Substitutions in a Nanobody Designed Against CheW

The target is the purine-binding chemotaxis protein CheW from a Clostridiales bacterium.

Target sequence: MDNVNQFIVFKVGREEYAIPILKVNEIIRLKGIEITKVPNTQKYITGIINLRGEVIPVLDMRLRFHMPQKPLDDDHRIIIVTVKDKTIGFLVDSVSEVAHIAEEDISDPPEEIYDINTKYIVGVAKHKDRIFIIIDIDLIVEDRPEPELL

Starting nanobody, numbered sequentially along the chain: QVQLQESGGGLVQAGGSLKLSCTASGLTSRIYSLGWFRQIARKKREFVASIRTIDGKTNYLDSVKGRFIISRDDAKNTLYLQMNSLKPEDTAVYYCAAKRGLLLNGPNSKVDYWGQGTQVTVSS

The predicted pose of the binder on its target:
Amino acid sequence: MDNVNQFIVFKVGREEYAIPILKVNEIIRLKGIEITKVPNTQKYITGIINLRGEVIPVLDMRLRFHMPQKPLDDDHRIIIVTVKDKTIGFLVDSVSEVAHIAEEDISDPPEEIYDINTKYIVGVAKHKDRIFIIIDIDLIVEDRPEPELL
Amino acid sequence: QVQLQESGGGLVQAGGSLKLSCTASGLTSRIYSLGWFRQIARKKREFVASIRTIDGKTNYLDSVKGRFIISRDDAKNTLYLQMNSLKPEDTAVYYCAAKRGLLLNGPNSKVDYWGQGTQVTVSS
């Protein structure tokens, strides 16, 4: 039970984001790994990698968040997550820490950001003078579905 | 529209048990937290229990911890509250609640959807 409120904290651009540690299969470094570019790929996919014989698409989180790409460096990480039956790698600028965040430090996103472009945001955490944007990583890979009438 | 409907309330003797159910329909957005509130007085609802859908974490009001068990059945869109060792002070209208955010009961959080409530009466 100790890891129930634990989050992997990572950076994309100037902001820090968090996902539950239980959603993460592993985190890999780019050293010794080549991202093979594939033409005409799905939105935000920057390429593929071979991880122990498995071909895994890599989604660039900067592109997903509409930020300019950054030249790859030693701080970049690929966060491996399984969404449904697909394994996806998420390229992030860095992985900061595993944070244990008390529930009183988690709040709702501002109501202004409950829109179709940010529905993957599920909370905001304060931790040691830092703010983390808590996201549903499963929704990051999905195209926006048409809204159903309420 | 999202609709939450509670069932399973009733009259029970102290020390007894009840199991509340809440079914959801009309879901058009992903729900990240579900739970139960109760109103012992008409003016104040208090948090009872919650479960987060993203990781299954549960939280309980201190006075019900160890006696109440929250659970859910995703296939049926059904939330449960097993209430054991009931006391007269547990008498209340119990409300199902759902939220599109991570925490159902936090200092900066607000419930998105409420059920209509089901009465639980515990006699001495």

Every structure and outcome here reflects what a prediction model makes of the interface, and none is a laboratory measurement.

1. The first mutant has leucine in place of Tyr32 in the nanobody's CDR1 loop and lysine in place of Asp55 in CDR2. It is disfavored by the calculation relative to the reference, meaning the best design so far, here the starting nanobody. One substitution removes an aromatic ring and its hydroxyl, and the other reverses a charge. Neither nanobody is placed reliably on CheW, so contacts cannot explain the difference.

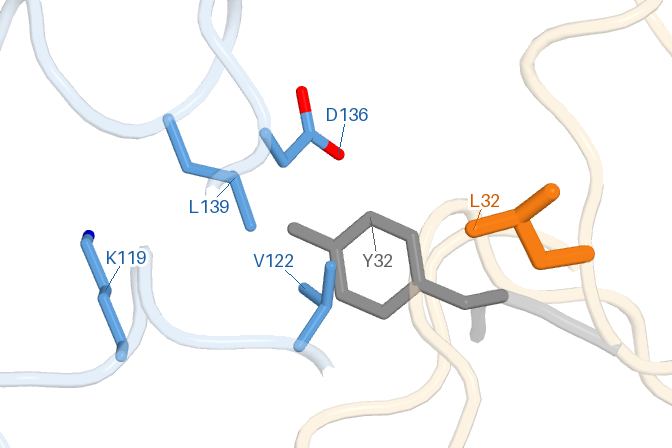
Leucine in place of Tyr32 near target Val122, Asp136 and Leu139, with the old side chain gray, the new one orange and target residues blue. The close-ups each come from a single predicted structure, whose polar contacts are dashed; the text follows the consensus of the predictions, so the two can differ.

2. Asparagine in place of Thr28 in CDR1 is combined with tyrosine in place of Leu103 in CDR3. The result is a poorer predicted binder. The first substitution keeps a small polar side chain and the second adds aromatic bulk, but the binding mode remains uncertain and neither can be singled out.

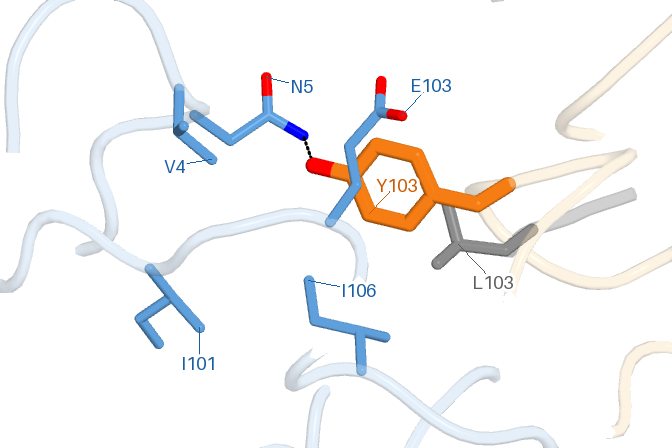
Tyrosine in place of the nanobody's Leu103, with target Val4, Asn5, Glu103 and Ile106.

3. Within CDR3, this mutant carries phenylalanine in place of Gly101 and isoleucine in place of Ser109. Together they are expected to hurt. Both make the loop bulkier and more hydrophobic, and losing glycine restricts the backbone, though there is no dependable complex in which to see the effect.

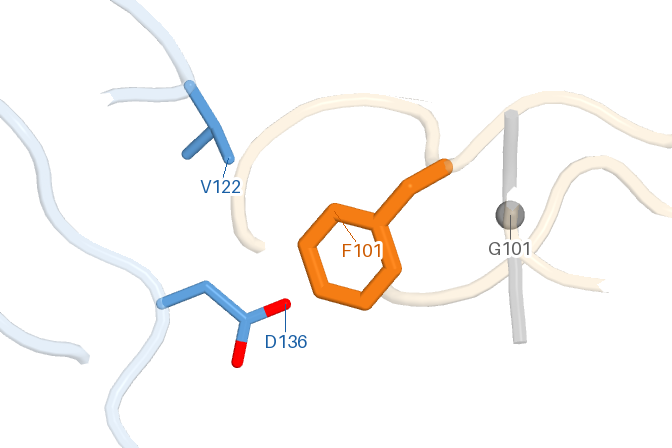
Phenylalanine in place of Gly101 near target Val122 and Asp136, with the old nanobody superimposed on the new pose.

4. Glutamine goes in place of Arg52 in CDR2. The mutant is predicted to bind more weakly. Glutamine can still form hydrogen bonds but is shorter and uncharged, which suggests that arginine's reach or charge is useful, although no partner on CheW can be assigned.

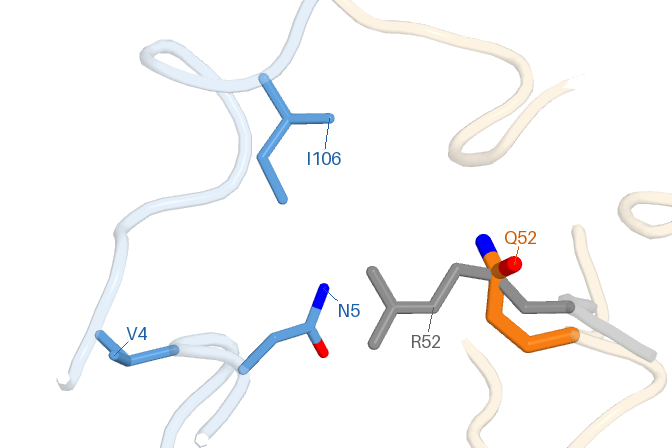
Glutamine in place of Arg52, with target Val4, Asn5 and Ile106.

5. Asparagine in place of Thr28 is now paired with tryptophan in place of Ile54 in CDR2. The prediction is essentially unchanged, and the reference stays. Even with a large aromatic surface added, the nanobody finds no well-defined position on the target.

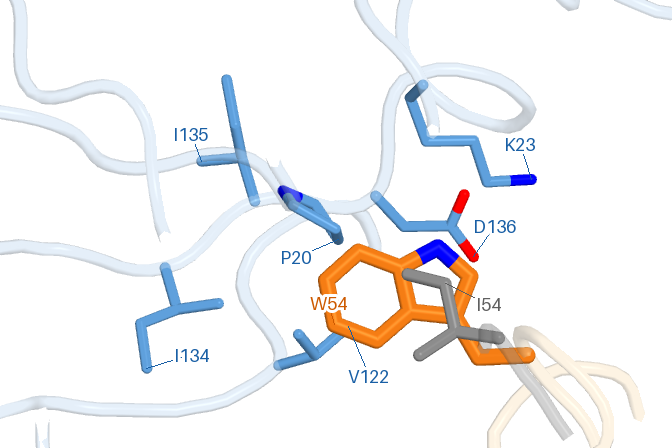
Tryptophan in place of Ile54, with target Pro20, Lys23, Val122, Ile134 and Asp136.

6. This mutant has isoleucine in place of Arg52. The calculation disfavors it. Contacts again offer no guidance, but a polar and a hydrophobic replacement have now both fallen short, and both lack arginine's length and positive charge.

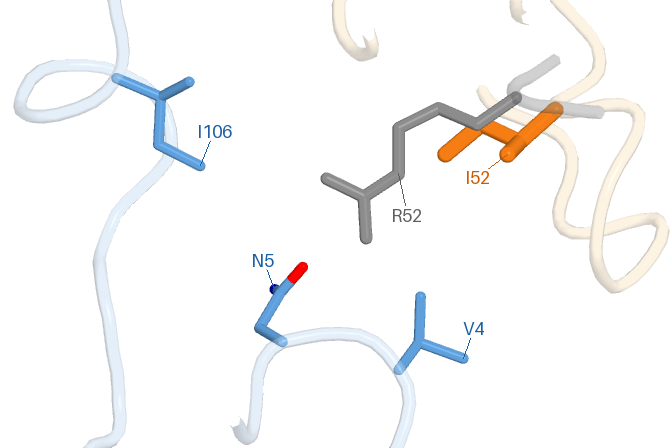
Isoleucine in place of Arg52, with target Val4, Asn5 and Ile106.

7. Asparagine in place of Arg30 in CDR1 comes with serine in place of Arg52 and leucine in place of Ser109. The combination is expected to hurt. It removes two positive charges, which may be a poor match for a target rich in acidic residues, but the orientation is unresolved and the three effects cannot be separated.

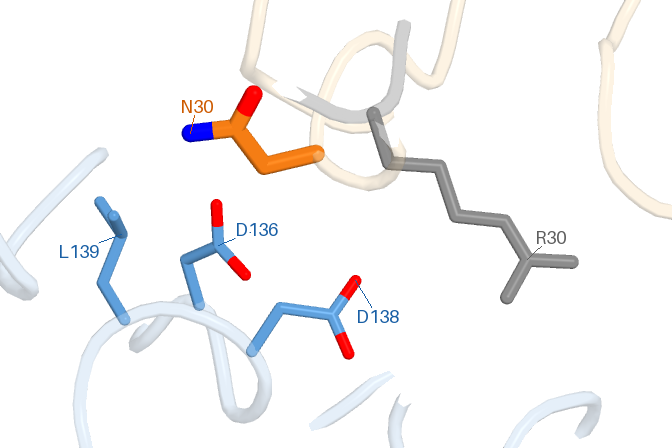
Asparagine in place of Arg30 near target Asp136, Asp138 and Leu139, with the old nanobody superimposed on the new pose.

8. The only substitution here is glutamate in place of Arg30. Weaker binding is predicted. The loss on reversing this charge would make sense if the residue faced acidic groups on CheW, though the modelled complex is too uncertain to establish that.

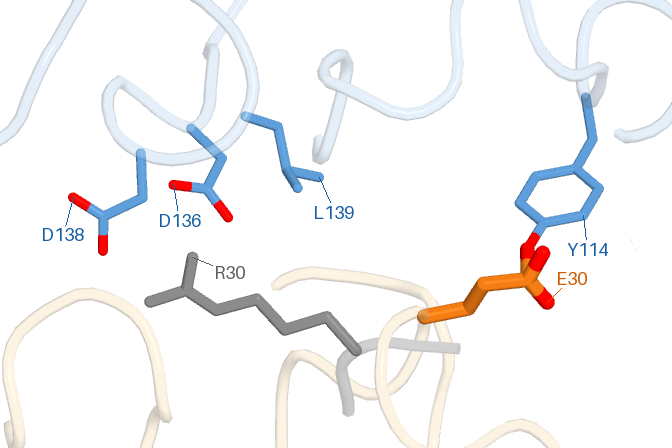
Glutamate in place of Arg30, with target Tyr114, Asp136, Asp138 and Leu139.

9. Leucine in place of Arg30 accompanies methionine in place of Pro107 in CDR3. This mutant is a poorer predicted binder, so the starting nanobody remains the reference. Either the lost charge or the lost rigidity of proline could be responsible, and there are no trustworthy contacts to decide between them.

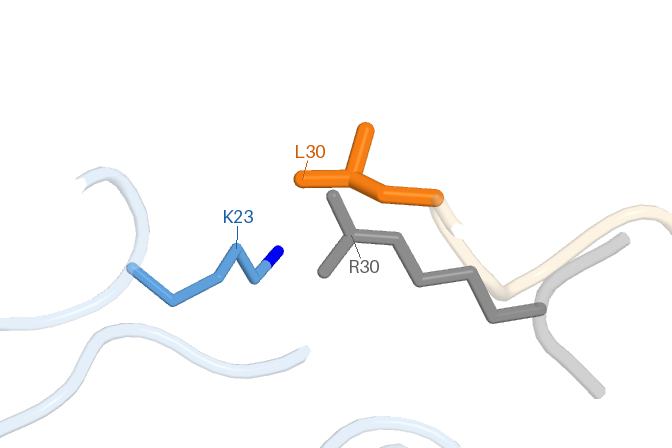
Leucine in place of Arg30 near target Lys23, with the old nanobody superimposed on the new pose.

10. Each binding loop receives a substitution: methionine in place of Leu34 in CDR1, tyrosine in place of Lys57 in CDR2 and serine in place of Gly106 in CDR3. The mutant is favored by the calculation and becomes the reference. A defined complex now emerges, in which Tyr57 lies against the target's N-terminal loop residues Asn3, Val4 and Asn5 and against Glu103 in a target helix. A broad ring with a polar tip plausibly suits this mixed surface. The nanobody's Met34 and Ser106 make no consistent contact with CheW, but they may shape their loops, so tyrosine cannot take sole credit.

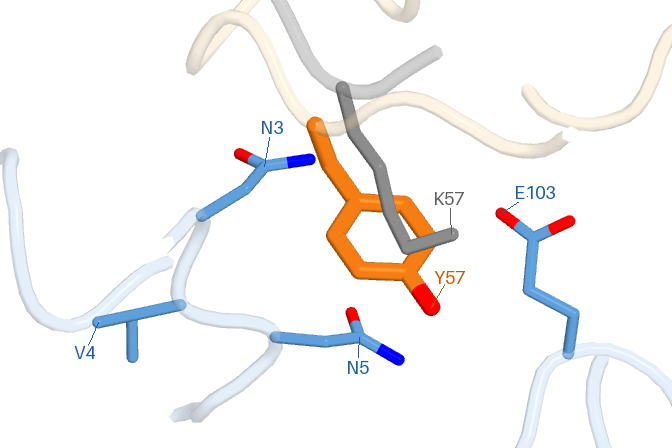
Tyrosine in place of Lys57, with target Asn3, Val4, Asn5 and Glu103.

11. Arginine goes in place of Lys99 in CDR3. Tighter binding is predicted, and the substitution is carried forward. Both side chains form a salt bridge with Asp108 in a target loop, but arginine's flat guanidinium group may meet the carboxylate with better geometry. That is only an inference, since no contact is gained and the nanobody's Leu103 actually loses touch with target Ile106.

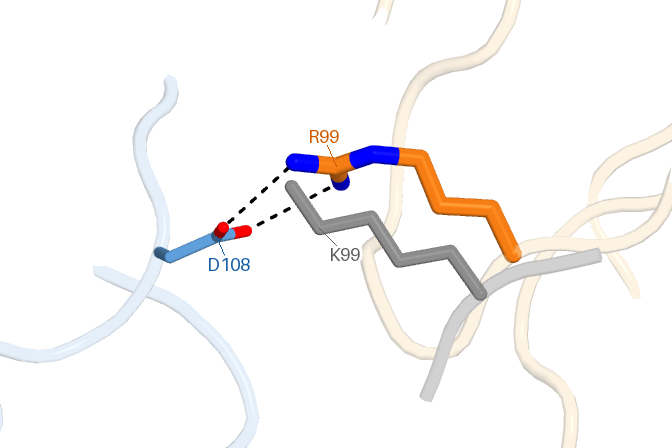
Arginine in place of Lys99, with target Asp108.

12. This mutant has methionine in place of Arg52, tyrosine in place of Ile54 and glutamate in place of Gly101. It is a far poorer predicted binder. In the reference, Arg52 hydrogen-bonds to target Asn5, Ile54 rests on Pro20 in a target strand, and Gly101 grazes target Asp108. The mutant no longer has a clear binding mode. A lost hydrogen bond, crowding at Pro20 and repulsion between the new glutamate and Asp108 are all possible causes.

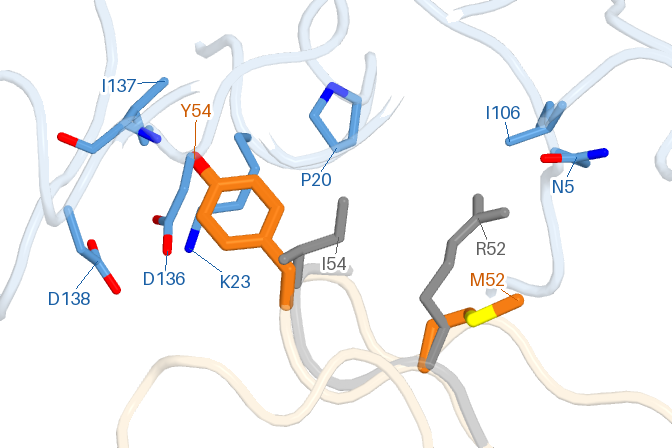
Tyrosine in place of Ile54 and methionine in place of Arg52, superimposed on the earlier design's pose, with target Asn5, Pro20, Lys23 and Asp136.

13. Tryptophan goes in place of Arg30. The calculation strongly disfavors it. In the reference, Arg30 forms salt bridges with target Asp136 and Asp138 and leans on Leu139, where a loop runs into a helix. With tryptophan, which cannot pair with these charges, the nanobody loses its defined placement. This acidic patch appears to need a positive partner, consistent with the earlier results for glutamate, asparagine and leucine.

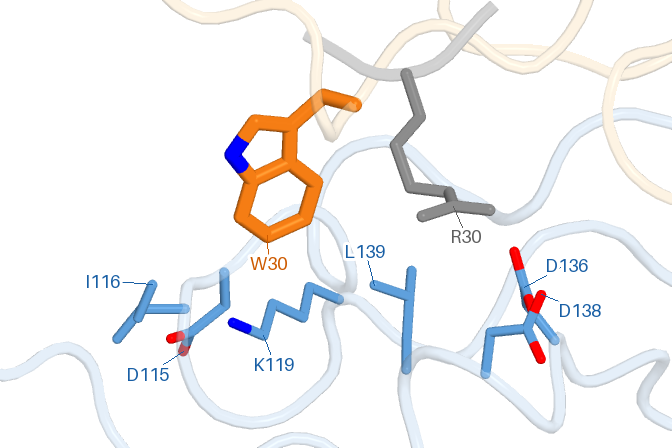
Tryptophan in place of Arg30, with target Lys119, Asp136, Asp138 and Leu139.

14. The next mutant has tryptophan in place of Tyr32. It is predicted to bind more weakly. Tyr32 sits against target Val122 and Asp136 and hydrogen-bonds to the aspartate, whereas tryptophan keeps only the Val122 contact. The nanobody also shifts: its Ile54 reaches target Asp136, but Tyr57 leaves target Asn5, Leu102 leaves target Val122, and the Thr58 backbone loses its hydrogen bond to target Asn3. The site seems to suit tyrosine's size and hydroxyl, a group also missing from the leucine tried earlier.

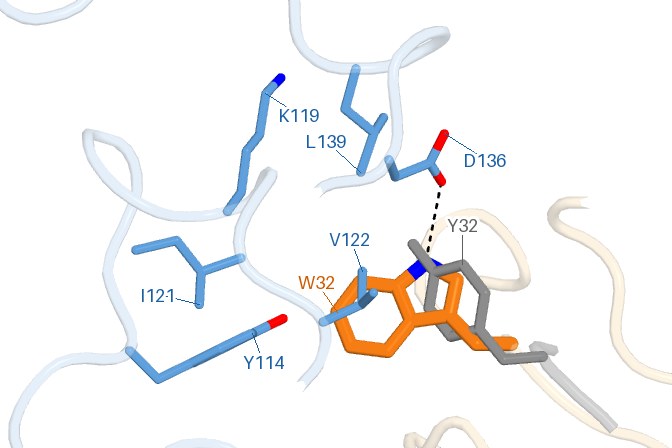
Tryptophan in place of Tyr32, with target Lys119, Val122, Asp136 and Leu139.

15. Alanine in place of Ser33 in CDR1 is combined with valine in place of Leu103. The pair is expected to help greatly, and the mutant becomes the reference. Where leucine touched only target Glu103, valine also meets target Ile106. The nanobody repositions, and its Arg52 gains a salt bridge with target Glu103, while the Thr58 backbone bond to target Asn3 is lost. The shorter branched side chain may let the surfaces fit more closely. Position 33 has no persistent target contact before or after, yet an indirect contribution from alanine cannot be excluded.

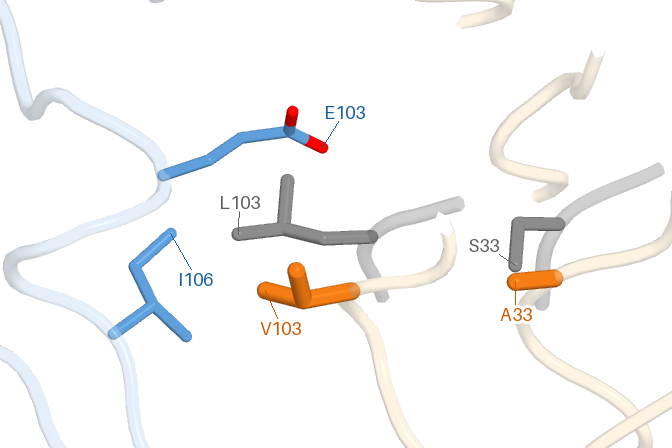
Valine in place of Leu103 and alanine in place of Ser33 in the nanobody, with target Glu103 and Ile106.

16. Tryptophan in place of Arg30 is now joined by alanine in place of Val103. Much weaker binding is predicted. The nanobody shifts, and Trp30 lies against target Lys119, Leu139 and Glu146, without arginine's salt bridges to Asp136 and Asp138. Ala103 still touches target Glu103 but no longer reaches Ile106. Since tryptophan alone was already strongly disfavored, any separate cost of alanine is unknown.

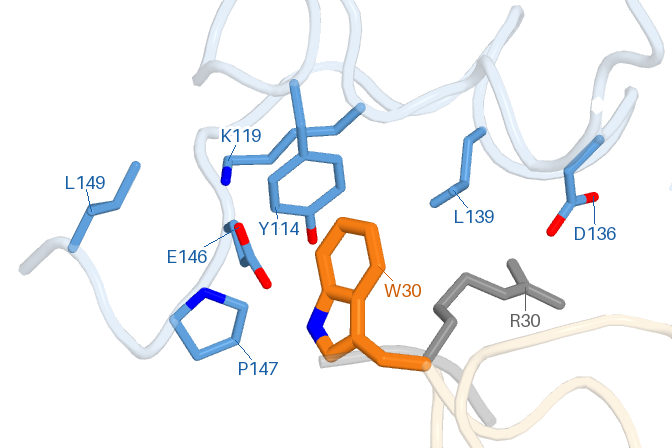
Tryptophan in place of Arg30, with target Lys119, Asp136, Leu139 and Glu146.

17. Lysine goes in place of Arg100 in CDR3. The mutant is a better predicted binder and becomes the reference. Arginine only brushes target Tyr114, and lysine keeps the charge without any steady contact with CheW. Elsewhere, the nanobody's Thr58 hydrogen-bonds to target Asn3 through both backbone and side chain. The benefit is probably indirect, and the contacts do not show how it is transmitted.

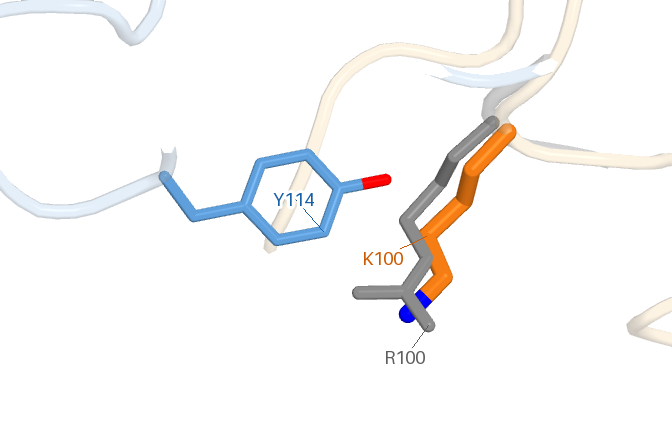
Lysine in place of Arg100, with target Tyr114.

This last mutant is the best design overall, a far better predicted binder than the starting nanobody, with a confidently modelled interface. It carries Ala33, Met34, Tyr57, Arg99, Lys100, Val103 and Ser106.

Final sequence: QVQLQESGGGLVQAGGSLKLSCTASGLTSRIYAMGWFRQIARKKREFVASIRTIDGYTNYLDSVKGRFIISRDDAKNTLYLQMNSLKPEDTAVYYCAARKGLVLNSPNSKVDYWGQGTQVTVSS

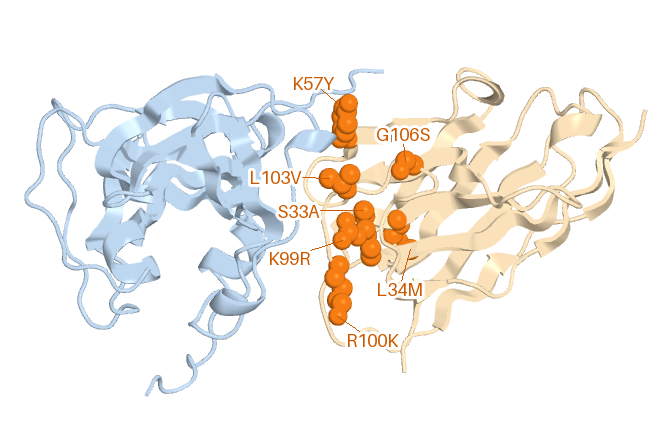
The whole final complex, with CheW pale blue, the nanobody pale orange and side chains that differ from the start as orange spheres.

The predictions favor a binder that meets CheW's acidic residues with long, positive side chains: Arg30 for target Asp136 and Asp138, Arg52 for target Glu103 and nearby Asn5, and Arg99 for target Asp108. They also favor tyrosine where packing and polar groups lie together, with Tyr32 at target Val122 and Asp136, and Tyr57 along the target's N-terminal loop and Glu103.

Aliphatic side chains of moderate size cover the nonpolar surface in the model. The nanobody's Val103 meets target Ile106, Leu102 lies against target Ile106, Val122 and Ile134, and Ile54 joins Asp55 at target Pro20. Small polar residues complete the interface, with Thr58 hydrogen-bonding to target Asn3, and Asn59 and Asn105 to target Glu103. These contacts are less well tested, since none of these positions was varied alone.

The predictions argue against removing the positive charge at nanobody position 30 or 52, and against tryptophan at 30 or 32, where extra aromatic surface does not appear to make up for a lost salt bridge or hydrogen bond.